The target is GlcNAc-PI de-N-acetylase from the Patescibacteria group.

Target sequence: MERLKLDEGARVLVIVAHPDDETIWMGGTIARHKKVQWTLVALCRKSDPDRMPKFKRVAKHYGASGLICDLEDEGVMSIQESISAIQNILRKELPEKKWDVVFTHGANGEYGHPRHKGTHHAVKEMLKTGELKARTAFFFAYRLDEKKKVAIPQENVPRAVELSAKEWRAKRGIMKELYGFEAQSFENRSCAPIETFSKYV

Starting nanobody, numbered sequentially along the chain: ELQLVESGGGLVQAGGSLTVSCAASGRITSKYSVGWSRQAPGKERELVAVILSDGFEYYADTVKGRFTISRDNAKNTLYLQMNSLKPEDTAMYYCAAYSSSPGGSTYWGQGTQVTVSG

Predicted starting complex, target first:
Amino acid sequence: MERLKLDEGARVLVIVAHPDDETIWMGGTIARHKKVQWTLVALCRKSDPDRMPKFKRVAKHYGASGLICDLEDEGVMSIQESISAIQNILRKELPEKKWDVVFTHGANGEYGHPRHKGTHHAVKEMLKTGELKARTAFFFAYRLDEKKKVAIPQENVPRAVELSAKEWRAKRGIMKELYGFEAQSFENRSCAPIETFSKYV
Amino acid sequence: ELQLVESGGGLVQAGGSLTVSCAASGRITSKYSVGWSRQAPGKERELVAVILSDGFEYYADTVKGRFTISRDNAKNTLYLQMNSLKPEDTAMYYCAAYSSSPGGSTYWGQGTQVTVSG
Repeated sequence: MERLKLDEGARVLVIVAHPDDETIWMGGTIARHKKVQWTLVALCRKSDPDRMPKFKRVAKHYGASGLICDLEDEGVMSIQESISAIQNILRKELPEKKWDVVFTHGANGEYGHPRHKGTHHAVKEMLKTGELKARTAFFFAYRLDEKKKVAIPQENVPRAVELSAKEWRAKRGIMKELYGFEAQSFENRSCAPIETFSKYV
Repeated sequence: ELQLVESGGGLVQAGGSLTVSCAASGRITSKYSVGWSRQAPGKERELVAVILSDGFEYYADTVKGRFTISRDNAKNTLYLQMNSLKPEDTAMYYCAAYSSSPGGSTYWGQGTQVTVSG
């Protein structure tokens, strides 16, 4: 398992389904790399009058550019239908098509969420065809622990970021103080002290 | 069940100012994010401004710098001060309260019409 490192000044894109995912799966990585030019994209919840303002203030907290969109999130679309919808949103809304690094959801959706799965496949296909260009791309590498009802890091991953106690408290603090998730919520409990990634090949 | 009643809409000249009010039947502070949305004919309802339950204020880009949201907790009243009004601001303005809890209810008022001429 190698340490994930990002070059100073790199232009890094994070594409997530929901405002909170950028923090749950990689908030410590974002906060640690202060000299990276972060762009955070949340595909859902632009019309959510509670969650959308919270996403904007979280992006500001990271010193990141924040973009939020309004992908359907009520389960009307299947995963397959969501793939083209996500690609259309990204074609329309992304400020650029070429990046140093891209991060997005894993194929399993971390805990199986359909919009996480759809996002993985949409982004992976755009990388494969070259419509979205990255020197390197990574996927979140988590799995559902069915007994504890929490997402946990996968083992034997190619890249990881181990958080200090201070960094881990800061990540959970963003979830509680800026997003309003209680300590016992699935979202807060899924904020692991190690952030794990698979690599696009 | 929270009841919300808007008032203060009307006809105003472009460049003018108007304040709309929303009276709530109960406390609108710690349980709710509260705000204003608007809907022009034939268009979707859009968020204008919100005060989150923790006091953070948010404004849509189209109104930032011109509109100010505020609340008077003693009176259970939410306000939207609208300055430098444009014809594009013409819409039905709705007050809303959004539960900050997952799965919580949203409450809407009946709306108050704002019409900007000229």

All structures and effects on binding below are a model's predictions, plausible perhaps, but not measured.

## Variant 1: V50L/F56H

The starting nanobody is the first template. In its CDR2, V50 grazes target P49, and F56 rests against target R57. We read V50L/F56H as a large predicted loss for binding. The model cannot place this variant reliably, so there are no contacts to show which edit is responsible. Neither is kept.

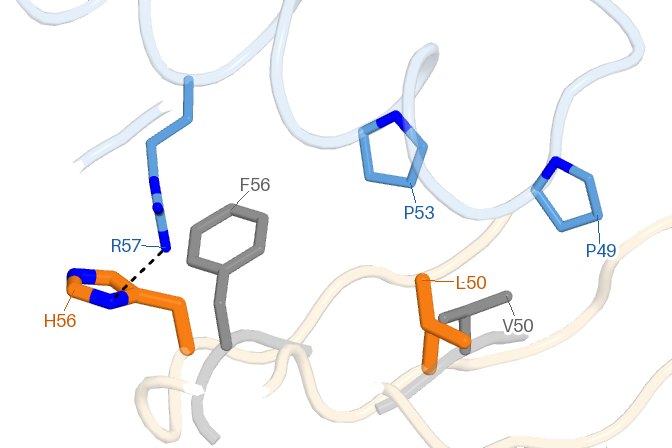
V50L/F56H near target P49, P53 and R57, with old side chains gray, new ones orange and target residues blue. These views use one predicted model apiece and draw its polar contacts as dashes; the discussion ignores those that don't recur across predictions.

## Variant 2: V50I

This edit adds one carbon to binder V50, at the edge of target P49. Compared with the template, V50I is predicted to reduce affinity. The isoleucine meets target P53 and the nanobody shifts, gaining contacts with target K56 and R57 but losing the hydrogen bond from its own S33 to target D50. The extra bulk probably displaces the binder, and valine stays.

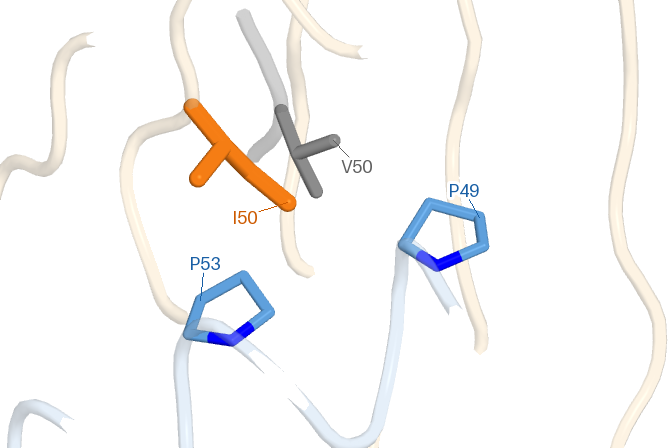
V50I beside target P49 and P53.

## Variant 3: D54T/Y98D

D54 in CDR2 forms a salt bridge with target R57, while Y98 in CDR3 lies against target P49. The prediction marks D54T/Y98D as strongly affinity-lowering. No dependable binding arrangement emerges. Losing the bridge could explain this, as could bringing an acid near target D48 and D50. Both edits are discarded.

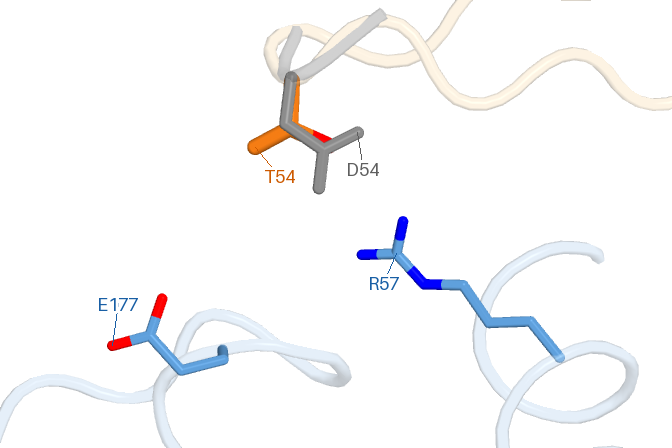
D54T laid onto the template's pose, with target R57 and E177.

## Variant 4: V50T

Binder V50, in light contact with target P49, exchanges a methyl group for a hydroxyl. V50T looks like a non-event for predicted binding. Threonine only brushes target P49 and P53. It closely matches valine in shape, so size may matter more here than polarity. The template is unchanged.

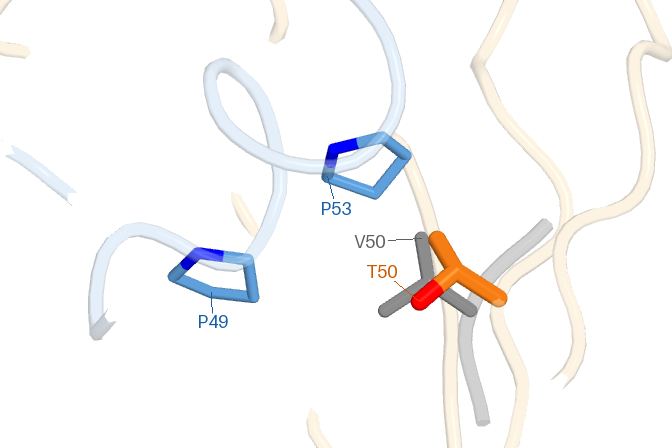
V50T beside target P49 and P53.

## Variant 5: D54Y

A neutral aromatic side chain replaces binder D54, the charged partner of target R57. Relative to the template, D54Y is predicted to reduce affinity sharply. The complex can no longer be modelled with confidence. Tyrosine cannot form the salt bridge, and its ring may also be hard to accommodate, so aspartate remains.

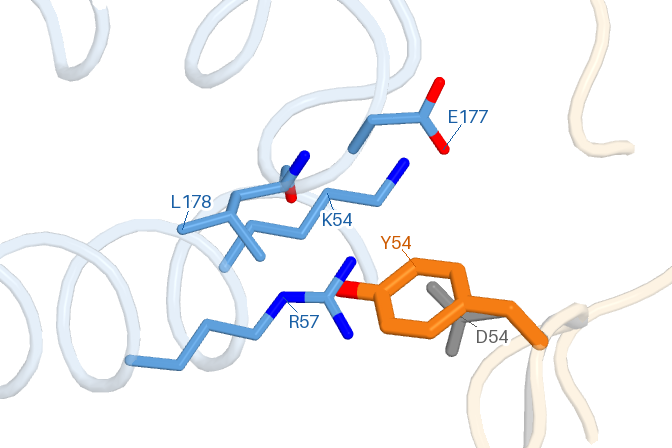
D54Y laid onto the template's pose, with target K54, R57, E177 and L178.

## Variant 6: S33T

S33 in CDR1 makes a hydrogen bond to target D50. Variant S33T is classed as affinity-enhancing in the prediction. Threonine keeps that bond and also fits closely against the same aspartate. Its extra methyl group probably adds contact surface while leaving the hydroxyl available. This variant becomes the template.

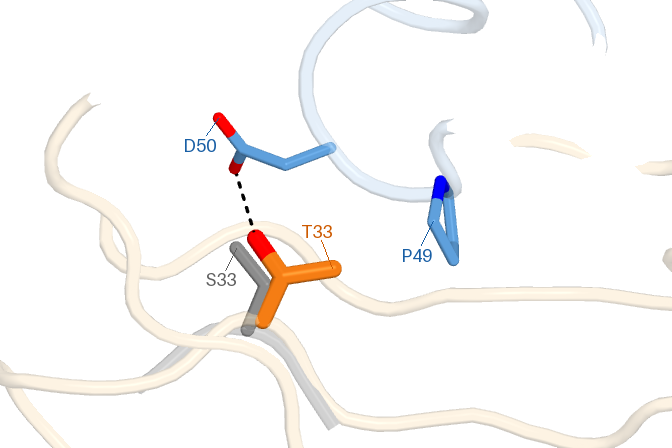
S33T beside target P49 and D50.

## Variant 7: L52Y/D54Q

In CDR2, L52 sits against target P53 and K54, and D54 pairs with target R57. Together, L52Y/D54Q amounts to a large loss for predicted binding. The variant's position on the target is uncertain. Glutamine lacks the charge for a salt bridge, and tyrosine may crowd the target helix, but the two effects cannot be separated. Neither edit is retained.

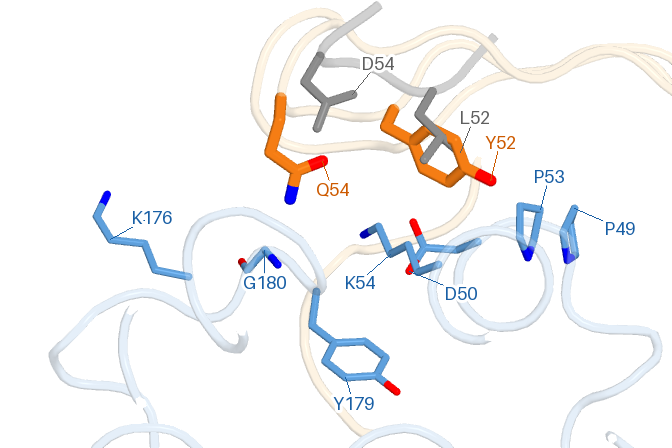
L52Y/D54Q with nearby target residues, including P49, D50, P53 and K54.

## Variant 8: Y58V/P102V

Y58 in CDR2 covers target M52, P53 and K56, whereas P102 in CDR3 has no consistent partner. Compared with the template, Y58V/P102V is predicted to roughly preserve affinity.

Binder V58 still reaches target M52 and P53 but not K56. Binder V102 contacts target G180 and F181, making a hydrogen bond between its backbone and that of G180. Other CDR2 residues gain contacts with target K56 and R57, while binder T33 loses its close fit to target D50. Gains and losses may cancel, and the template stands.

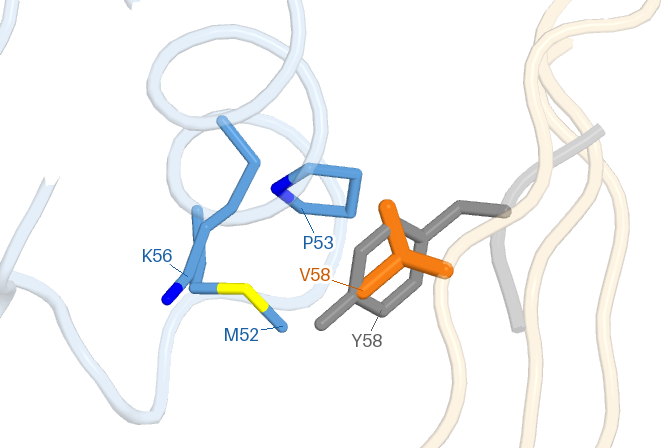
Y58V beside target M52, P53 and K56.

## Variant 9: D54M

Flexible, uncharged methionine replaces binder D54 opposite target R57. The prediction labels D54M affinity-lowering. Methionine makes only glancing contacts with target K54, R57, E177 and L178, and binder L52 loses touch with target K54. These loose contacts apparently cannot replace a salt bridge, although flexibility may explain why methionine fares less badly than tyrosine. The edit is dropped.

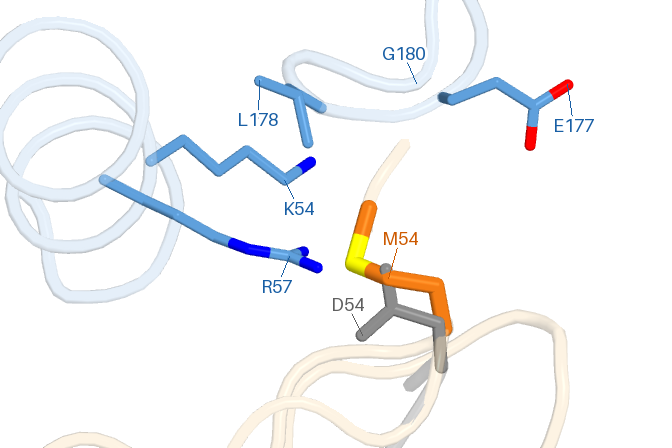
D54M among target K54, R57, E177, L178 and G180.

## Variant 10: F56Y/P102S

Binder F56 leans on target R57, and binder P102 makes no lasting contact. We count F56Y/P102S as a predicted gain for binding.

The new tyrosine keeps its place against target R57, and the serine finds no regular partner. Elsewhere, binder Y98 moves from target P49 to D50, binder L52 also reaches D50, and T106 in CDR3 takes up contact with P49. The benefit may come from this resettling, though it cannot be assigned to either edit alone. Both enter the template.

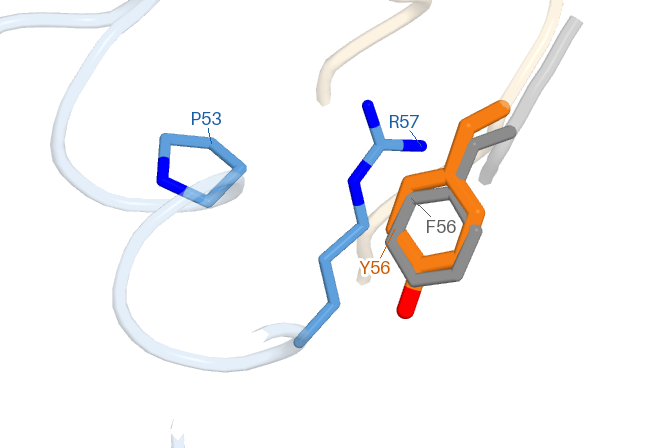
F56Y beside target P53 and R57.

## Variant 11: K31S/Y98K

K31 in CDR1 has no stable contact with the target, and binder Y98 now rests on target D50. Variant K31S/Y98K is modelled as affinity-enhancing.

The new lysine lies along target D48 and forms a salt bridge with it, while also approaching the positive charge of target R45. The attraction plausibly outweighs the repulsion, but a contribution from K31S cannot be excluded. Both edits are carried forward.

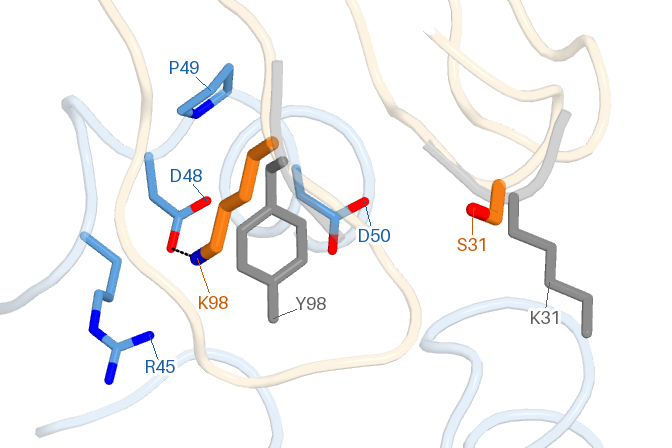
K31S/Y98K with target R45, D48, P49 and D50.

## Variant 12: L52W/T106K

Binder L52 nestles among target D50, P53 and K54, and binder T106 touches target P49. Against the template, L52W/T106K is predicted to reduce affinity greatly. The model gives no trustworthy placement from which to read contacts. Tryptophan may be too large for the leucine's space, or a long, charged lysine may suit the proline surface poorly. Both edits are set aside.

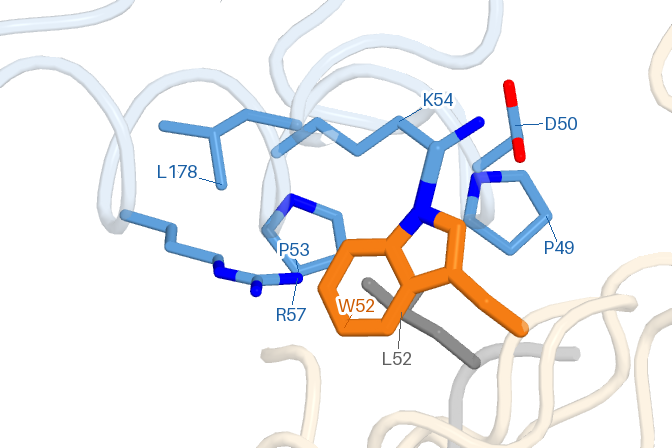
L52W among target P49, D50, P53, K54, R57 and L178.

## Variant 13: Y56N/Y58H

Two binder tyrosines line the target helix, Y56 at target R57 and Y58 at target M52, P53 and K56. The prediction classes Y56N/Y58H as strongly affinity-lowering. How this variant would sit is unresolved. Shrinking both residues to smaller polar ones probably removes too much contact surface. Since position 58 accepted valine alongside P102V, the result does not show that both tyrosines are essential. The template keeps them.

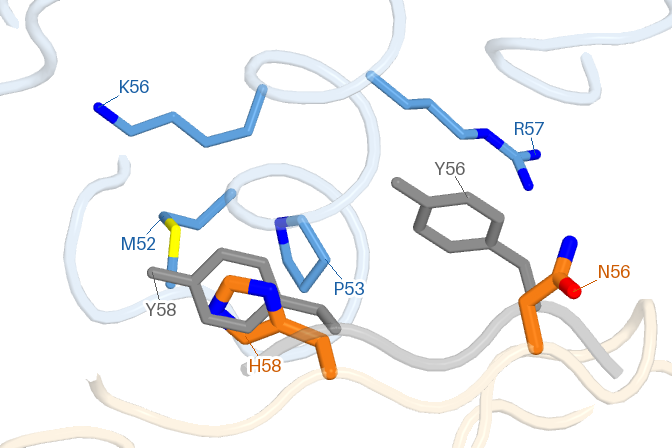
Y56N/Y58H beside target M52, P53, K56 and R57.

## Variant 14: T33I/Y56L

Binder T33 offers its hydroxyl to target D50, and binder Y56 lays its ring against target R57. T33I/Y56L comes out as a heavy predicted loss for binding. With no reliable complex to inspect, we can only reason from chemistry. Isoleucine cannot make the side-chain hydrogen bond, and leucine lacks the flat face that suits arginine. Either could be responsible, and neither is adopted.

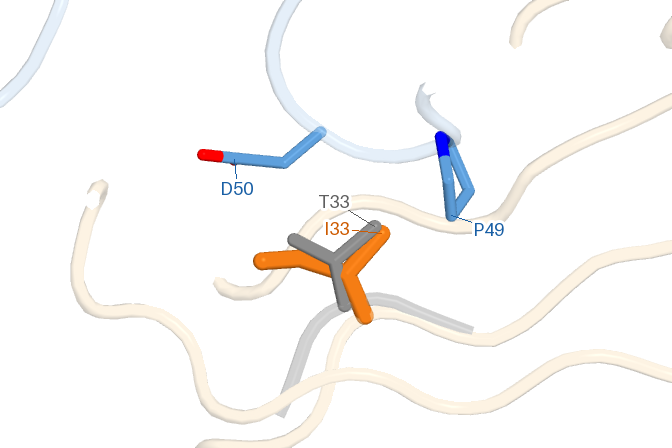
T33I beside target P49 and D50.

## Variant 15: T106F

Phenylalanine replaces binder T106, which rests against target P49. Compared with the template, T106F is predicted to reduce affinity. The ring meets the same proline and gains no new partner, so the contacts do not explain the decline. Threonine is retained.

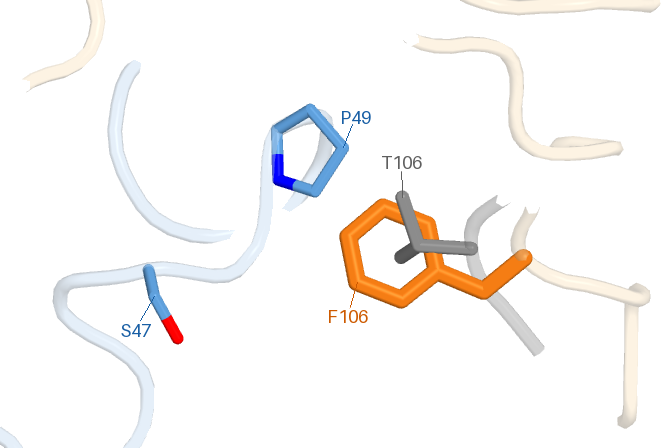
T106F beside target S47 and P49.

## The resulting design

The best design is variant 11, which carries K31S/S33T/F56Y/Y98K/P102S. It is predicted to bind far better than the starting nanobody, and its interface is modelled with confidence.

Final sequence: ELQLVESGGGLVQAGGSLTVSCAASGRITSSYTVGWSRQAPGKERELVAVILSDGYEYYADTVKGRFTISRDNAKNTLYLQMNSLKPEDTAMYYCAAKSSSSGGSTYWGQGTQVTVSG

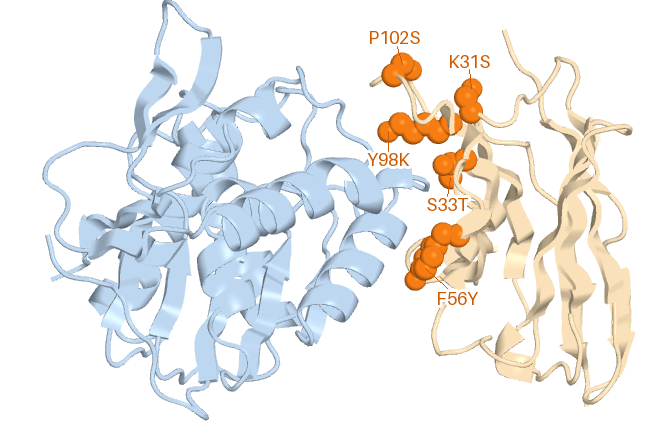
The whole final complex, with the target pale blue, the binder pale orange and side chains that differ from the start as orange spheres.

## What the target wants

The predictions favor a binder that covers target P49 and P53 with close-fitting side chains and supplies partners for the surrounding charges. Binder position 54 favors aspartate, opposite target R57, and every variant that replaces it fares worse. Position 33 favors threonine, which both hydrogen-bonds to target D50 and fits against it. Lysine at position 98 pairs with target D48, although its benefit is seen only together with K31S. Framework E44 adds a salt bridge to target K92.

Along the target helix, the predictions favor leucine at binder position 52 and an aromatic ring at 56. Tyrosine serves at 58, where valine is tolerated in one combination. Binder L47, V50, A96 and T106 complete the cover over the two prolines.

The changes to avoid, by these predictions, are removing the charge at binder position 54, exceeding the size of valine at 50 and placing a bulky residue at 106. Paired edits also argue, less directly, against large rings at 52, losing the hydroxyl at 33 and replacing phenylalanine or tyrosine at 56 with something smaller.